# Nanobody mutations at a helix-and-strand surface of a PAS domain S-box protein

The site on this PAS domain S-box protein posed a mixed chemical problem. A helical stretch and a neighboring strand presented aromatic and aliphatic side chains alongside charges of both signs, so a binder had to cover nonpolar surface without leaving polar groups buried and unpaired.

Target sequence: MLELAVVMNAQGVVEEWTPPAVEFFGFSAEEAVGKSLGDLIVPEALRPYHDMGFKRYVQTRQAHCVGFVVEIEALHKDGRLVPIEMKILPTEASEDLLFQAHIRRLTPES

Starting nanobody (VHH) sequence: QVQLQESGGGLVQAGGSLRLSCAASGSISSDDIMGWYRQAPGKQREFVAISLDGETDYAGSVKGRFTISRDNAKNTVYLQMNSLEPEDTAVYYCNVLYGGRLYWGQGTQVTVSA

A model of the two together, with the target as the first chain:
Amino acid sequence: MLELAVVMNAQGVVEEWTPPAVEFFGFSAEEAVGKSLGDLIVPEALRPYHDMGFKRYVQTRQAHCVGFVVEIEALHKDGRLVPIEMKILPTEASEDLLFQAHIRRLTPES
Amino acid sequence: QVQLQESGGGLVQAGGSLRLSCAASGSISSDDIMGWYRQAPGKQREFVAISLDGETDYAGSVKGRFTISRDNAKNTVYLQMNSLEPEDTAVYYCNVLYGGRLYWGQGTQVTVSA
Repeated sequence: MLELAVVMNAQGVVEEWTPPAVEFFGFSAEEAVGKSLGDLIVPEALRPYHDMGFKRYVQTRQAHCVGFVVEIEALHKDGRLVPIEMKILPTEASEDLLFQAHIRRLTPES
Repeated sequence: QVQLQESGGGLVQAGGSLRLSCAASGSISSDDIMGWYRQAPGKQREFVAISLDGETDYAGSVKGRFTISRDNAKNTVYLQMNSLEPEDTAVYYCNVLYGGRLYWGQGTQVTVSA
């Protein structure tokens, strides 16, 4: 049930990597900040979907009500796949355009 | 829930062309990413092409030879494959990102003979 958030810029490069993200994915802030979020936690086969979807979202900015949402099996640093929902929304925090990726673990339906 | 059905695979000589089709059930819109992946024997499934609302991207190995297109009225995505090489031999899978989930077809075999 844990939900976490990380911050990235309009190119998808991580600018803030929180302690919950370290615990969840295994990457330290030093390993993650400055890297593309897609390169870090999205499996290579799915990166085109993540990157194209995010780019479209940034360009249109018409998603003021919904955001960019995807369900994927994300990569842990140790190579494990973790099913997540990722929801990306813009922030209003600064003169630079920044985005929050809200991530929660998905559980199997029983 | 989305179901996908590929067609258009077959045997072709090197240098030839094939056009793959993939029909999707449900109401797929231009905002849903559709694409093609392939898997050759003994290899991992690899990215070929994707399309979102007129934007496209391709794997480097197929750029300039393959063209992805869509007919949203028919919920269908196409892959035009030209200048085929034996290395293009694989099972080709279509997919769609719908409602945040990725759905896959059963695959269609493409075999390129020397």

Residues were numbered sequentially along each chain, not by an antibody scheme. All structures and binding outcomes were computed, not measured. Each mutant was made from, and compared with, the best design so far, called the baseline.

## CDR2 and CDR1 along the helix, CDR3 beside the strand

In T56L+L97F, the binder's Thr56 in CDR2 had only grazed target Met52, while its Leu97 in CDR3 had packed against target Tyr49 and Val70. The mutant was predicted to underperform the baseline and was not kept. It yielded no reliable pose, so neither mutation could be assigned the loss.

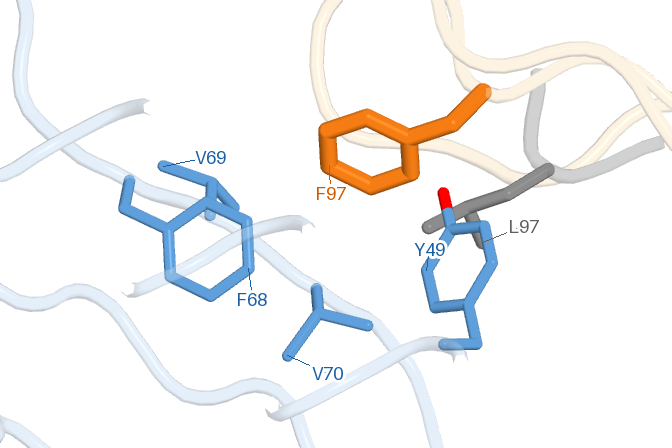
L97F is shown with target Tyr49, Phe68, Val69 and Val70, the old side chain in gray, the new in orange and target residues in blue. Each close-up shows one of several predicted models, with close polar atoms joined by dashes; only those that persist from model to model count as bonds in the text.

D31N+E55D altered the binder's Asp31 in CDR1, which formed a salt bridge with target Arg56, and its Glu55 in CDR2, which lay loosely against target Met52, Lys55 and Gln59. The pair likely left complex formation unaffected and was set aside. Asn31 retained only a faint contact with Arg56, and the shorter Asp55 no longer reached Lys55. The salt bridge therefore seemed dispensable.

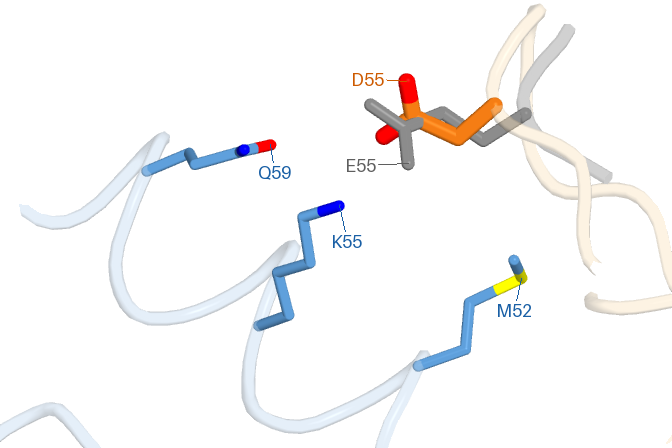
E55D is shown with target Met52, Lys55 and Gln59.

## CDR3 across the helix and strand

L102F replaced a binder leucine that packed against target Leu46 and Tyr49. When it was modeled, the complex was stabilized, and this mutant became the baseline. Phe102 kept both contacts and added target Val70, while the backbone of binder Asn95 gained a hydrogen bond to Tyr49. The larger ring probably covered more of the nonpolar surface between helix and strand.

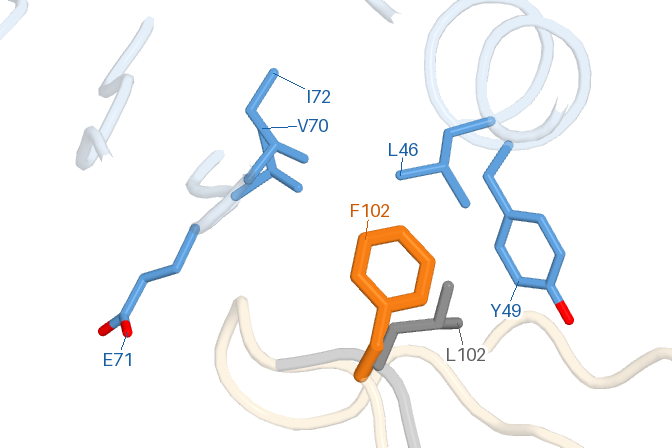
L102F is shown with target Leu46, Tyr49, Val70, Glu71 and Ile72.

G100A added a methyl group to binder Gly100, whose backbone was hydrogen-bonded to that of target Glu71. Predicted affinity held, and the baseline was unchanged. Ala100 preserved the bond and packed against target Val69 and Val70, and binder Leu97 regained contact with Val70. The extra packing apparently contributed little.

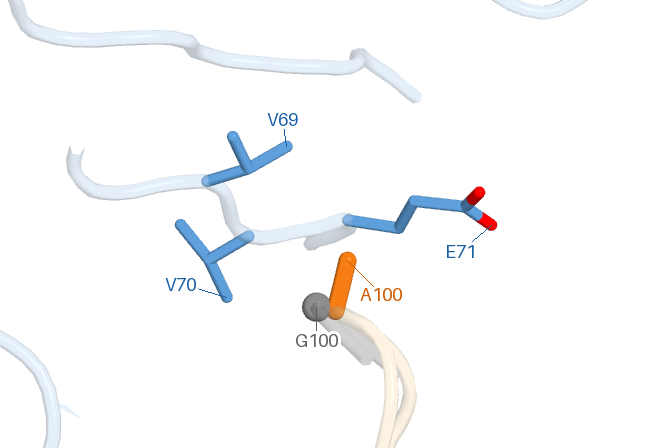
G100A is shown with target Val69, Val70 and Glu71.

T56S+G100P changed the same binder glycine, together with binder Thr56 at the margin of target Met52. This mutant performed like the baseline in the prediction and was not adopted. Ser56 remained peripheral, while Pro100 rested on target Val69, Val70 and Glu71 and kept the backbone bond. Proline has no amide hydrogen, so its carbonyl presumably served as the acceptor.

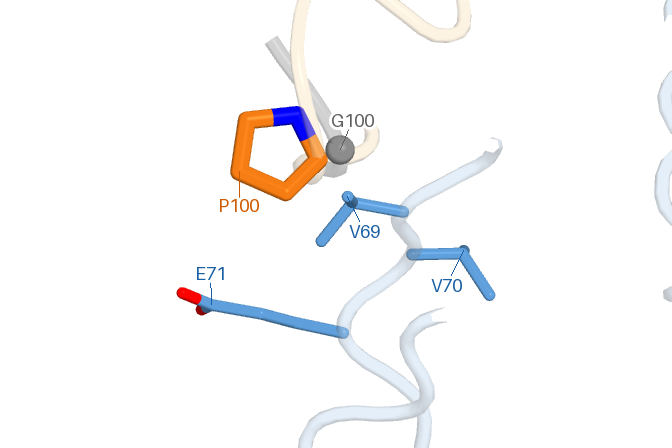
G100P is shown with target Val69, Val70 and Glu71.

## CDR1 and CDR2 on the helical face

I33M+G100A combined the alanine substitution at the binder's backbone contact with target Glu71 and replacement of binder Ile33, which packed against target Tyr49 and Met52. The pair likely favored complex formation, and both mutations entered the baseline. Met33 additionally reached target Gly53, while Ala100 and binder Leu97 made the contacts seen with G100A alone. Since that mutant had been neutral, methionine was the probable source of the gain. Its long, flexible chain could lie over the space left by a helical glycine.

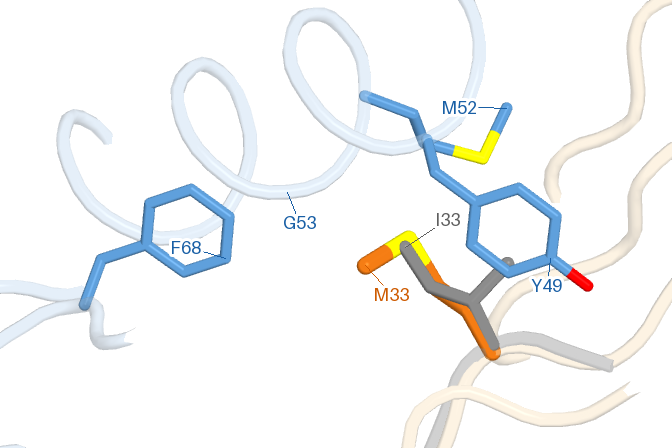
I33M is shown with target Tyr49, Met52, Gly53 and Phe68.

S51T+L52G altered binder Ser51, which skimmed target Met52, and binder Leu52, which packed against target Met52 and Arg56. The modeled complex was stabilized, and both mutations were carried forward. Thr51 and Gly52 made only marginal contacts, but binder Met33 now reached Arg56. Binder Glu55 gained a salt bridge with target Lys55, while binder Asp31 lost its bridge to Arg56. Removing the leucine may have let neighboring residues settle against the helix, although the two mutations were not separated.

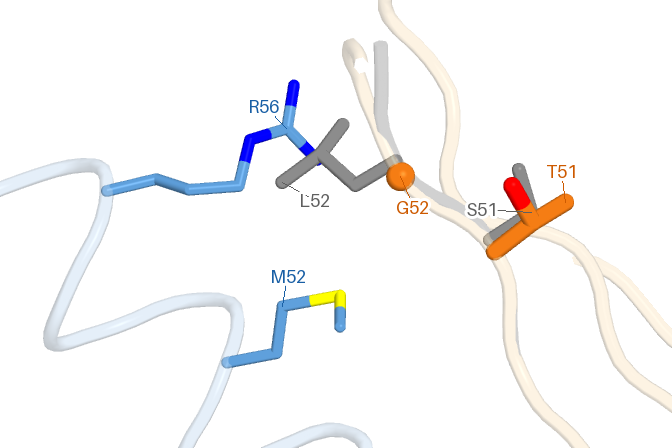
L52G and S51T are shown with target Met52 and Arg56.

## The nonpolar patch around target Tyr49 and the adjoining Glu71

T56D+F102N placed an acid at binder Thr56, just touching target Met52, and an amide at binder Phe102, which covered target Leu46, Tyr49 and Val70. Predicted affinity decreased sharply, and the mutant was discarded. No dependable pose emerged. Asparagine would be a poor cover for three largely nonpolar side chains, but the added charge could also have contributed.

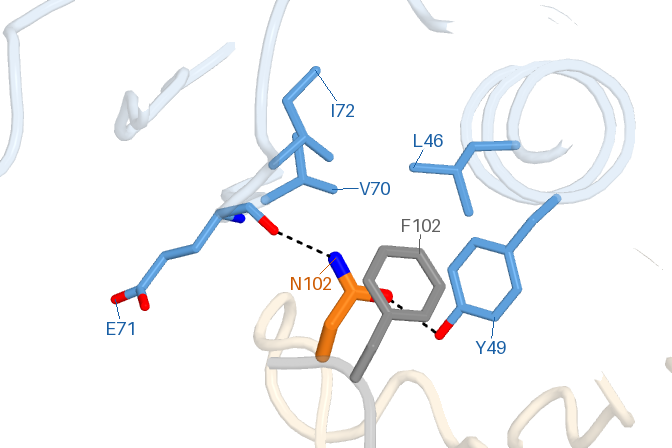
F102N is shown with target Leu46, Tyr49, Val70, Glu71 and Ile72.

I50N+F102L returned that binder phenylalanine to leucine and replaced binder Ile50, which packed against target Pro48, Tyr49 and Met52. The mutant was predicted to fall far short of the baseline and was dropped. Its placement on the target was again uncertain. Leu102 had supported a defined pose in the starting design, suggesting that a polar residue at position 50 compounded the loss of the ring.

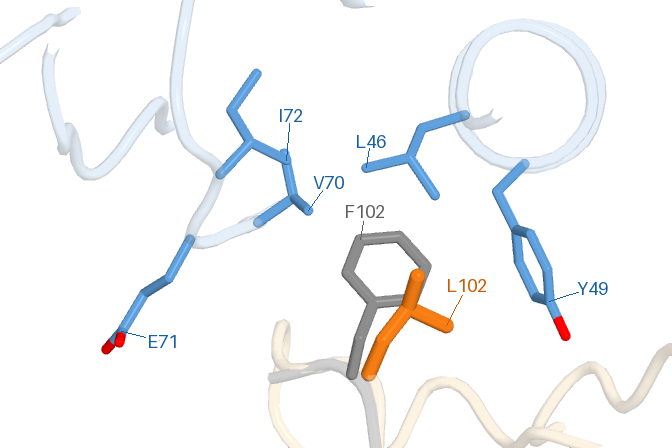
F102L, with the mutant laid onto the earlier design's pose, is shown with target Leu46, Tyr49, Val70, Glu71 and Ile72.

R101Y replaced the binder arginine that lay against target Glu71 and formed a salt bridge with it. The mutation was expected to disfavor complex formation strongly and was not retained. Tyr101 still packed against Glu71 and hydrogen-bonded to it. A neutral hydroxyl apparently could not substitute for a positive charge beside this carboxylate.

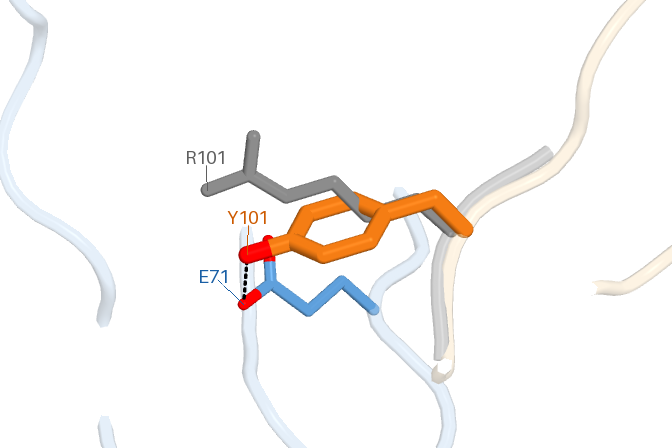
R101Y is shown with target Glu71.

## Contacts from target Arg56 to the strand

G52Y+L97F introduced rings at binder Gly52, which scarcely met target Met52 and Arg56, and binder Leu97, which by then packed against target Tyr49, Phe68 and Val70. When the pair was modeled, the complex was greatly destabilized, so the baseline stood. Tyr52 packed against Met52 and Arg56, and binder Asp53 gained a salt bridge with Arg56. However, binder Met33 lost that arginine and Phe97 lacked the Phe68 contact. Either ring may have been too bulky, though both unfavorable mutants containing Phe97 cast suspicion on it.

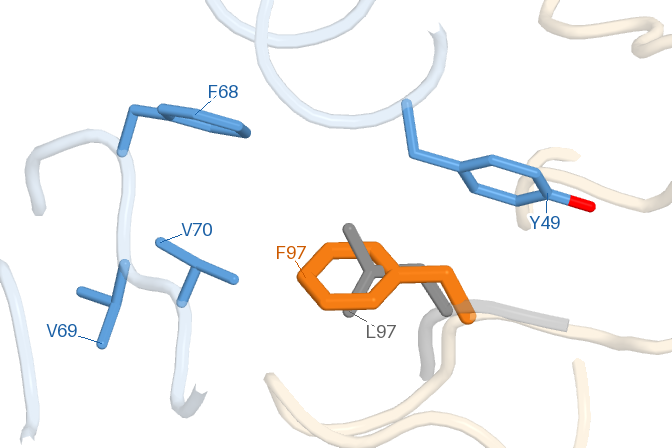
L97F is shown with target Tyr49, Phe68, Val69 and Val70.

M33V shortened the binder methionine that spanned target Tyr49, Met52, Gly53 and Arg56. Computed affinity decreased steeply, and methionine was kept. Val33 touched only Tyr49, and a restored salt bridge between binder Asp31 and Arg56 did not compensate. This single mutation indicated that reach along the helix mattered at position 33.

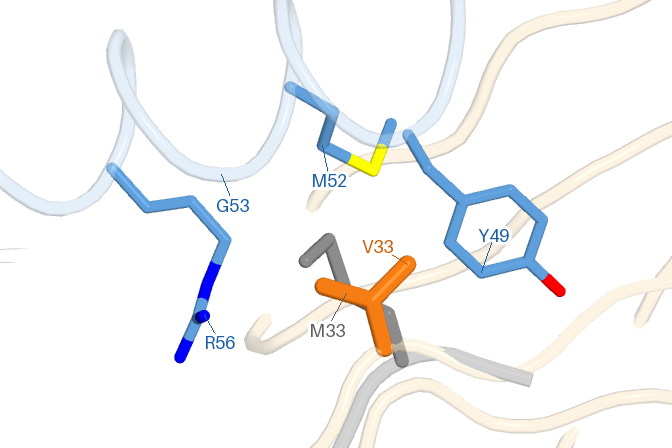
M33V is shown with target Tyr49, Met52, Gly53 and Arg56.

D53E lengthened binder Asp53, which made only slight contact with target Arg56. The mutant was predicted to match the baseline and was not adopted. Glu53 formed a salt bridge with Arg56, while binder Met33 lost its contact there. The two effects may have canceled, or neither contact with this flexible arginine was worth much.

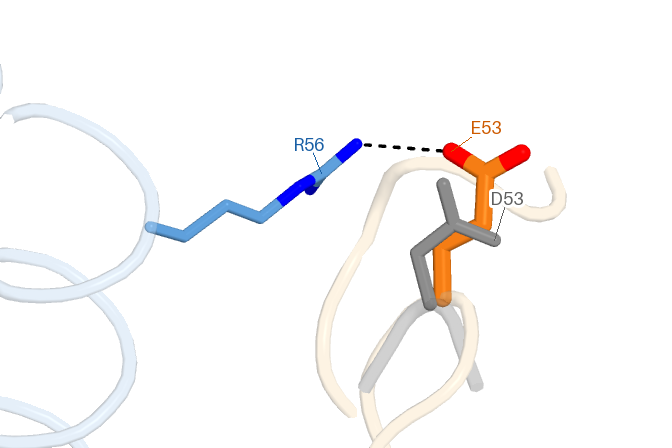
D53E is shown with target Arg56.

T51A+L97H changed binder Thr51, at the fringe of target Met52, and binder Leu97, set against target Tyr49, Phe68 and Val70. The pair likely disfavored complex formation by a wide margin and was discarded. Ala51 stayed marginal. His97 kept Tyr49 and Val70 and hydrogen-bonded to the backbone of target Val69, but lost Phe68. The backbone of binder Asp53 gained a hydrogen bond to target Arg56, which binder Met33 no longer packed against. Like phenylalanine, histidine may have fitted this nonpolar recess less well than leucine, although T51A was not tested alone.

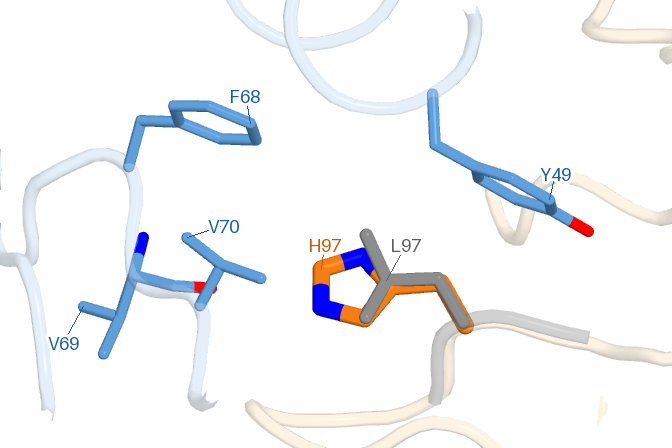
L97H is shown with target Tyr49, Phe68, Val69 and Val70.

## Binder positions 100 and 33 on the strand and helix

A100G removed the binder methyl group that contacted target Val69 and Val70, beside the backbone bond to target Glu71. The modeled complex was essentially unaffected, and alanine remained in the baseline. Gly100 kept the bond but lost both valine contacts, and binder Leu97 also lost Val70. This supported crediting the earlier I33M+G100A gain to methionine.

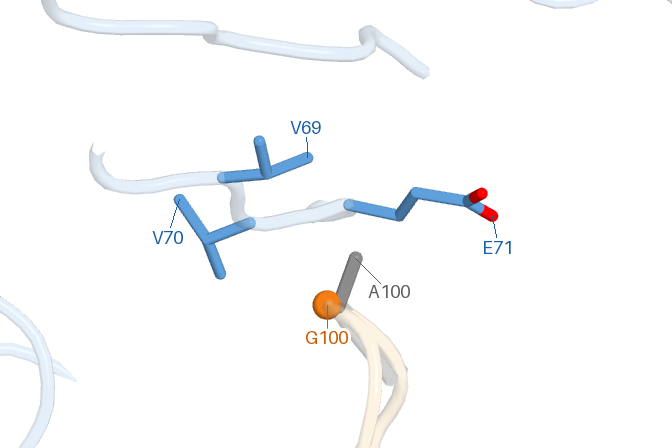
A100G is shown with target Val69, Val70 and Glu71.

M33T+D53S put hydroxyl-bearing residues in place of binder Met33, which covered target Tyr49, Met52, Gly53 and Arg56, and binder Asp53, which brushed Arg56. Predicted affinity dropped greatly, and neither mutation was kept. Ser53 hydrogen-bonded to Arg56, but Thr33 reached only Tyr49. The resemblance to M33V suggested that the short side chain at position 33 was chiefly responsible.

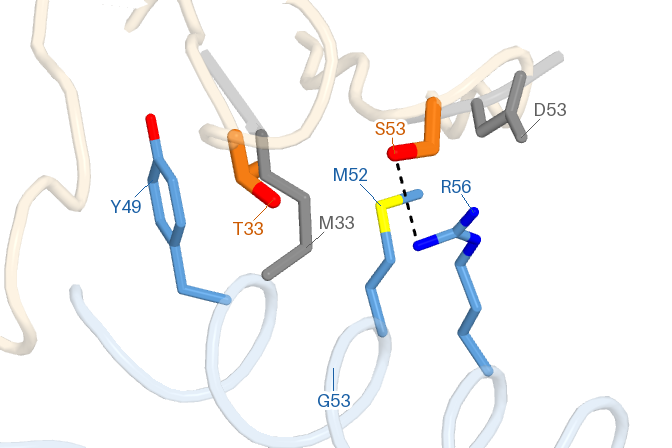
M33T and D53S are shown with target Tyr49, Met52, Gly53 and Arg56.

M33S+A100K replaced the same helix-spanning binder methionine and binder Ala100, which contacted target Val69, Val70 and the Glu71 backbone. The mutant was predicted to perform far below the baseline and was dropped. No credible pose was obtained. Serine fitted the pattern of unfavorable short residues at position 33, so the effect of lysine remained unresolved.

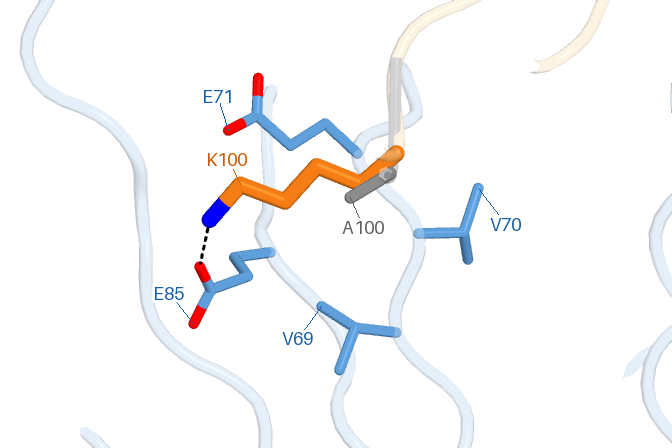
A100K is shown with target Val69, Val70, Glu71 and Glu85.

## The interface as a whole

The best design carried I33M+S51T+L52G+G100A+L102F. It was predicted to bind far better than the starting nanobody, with a confidently modeled interface.

Final sequence: QVQLQESGGGLVQAGGSLRLSCAASGSISSDDMMGWYRQAPGKQREFVAITGDGETDYAGSVKGRFTISRDNAKNTVYLQMNSLEPEDTAVYYCNVLYGARFYWGQGTQVTVSA

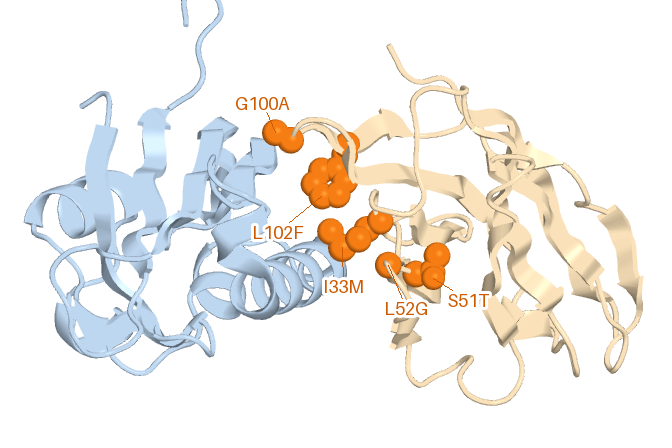
The whole final complex is shown with the target in pale blue, the binder in pale orange and side chains that differ from the start as orange spheres.

The predictions favored close nonpolar packing around target Tyr49. On the binder, this meant a long, flexible methionine at 33, phenylalanine at 102 and, on evidence from double mutants, aliphatic residues at 50 and 97. Three unmutated binder residues completed this region: Tyr37 hydrogen-bonded to the backbone of target Ala45, Phe47 packed against target Pro48, and Asn95 hydrogen-bonded to Tyr49.

At target Glu71, the models favored a positive charge at binder position 101. The backbone bond from position 100 persisted with glycine, alanine or proline. Along the helix, glycine at binder position 52 was favored in combination with Thr51, whereas salt bridges to target Arg56 brought no evident benefit.

The predictions argued most directly against shortening binder Met33 or replacing the charge of Arg101 with a neutral ring. Less certainly, they disfavored polar residues at binder positions 50 and 102 and rings at 52 and 97. New polar contacts did not rescue mutants that had lost nonpolar packing.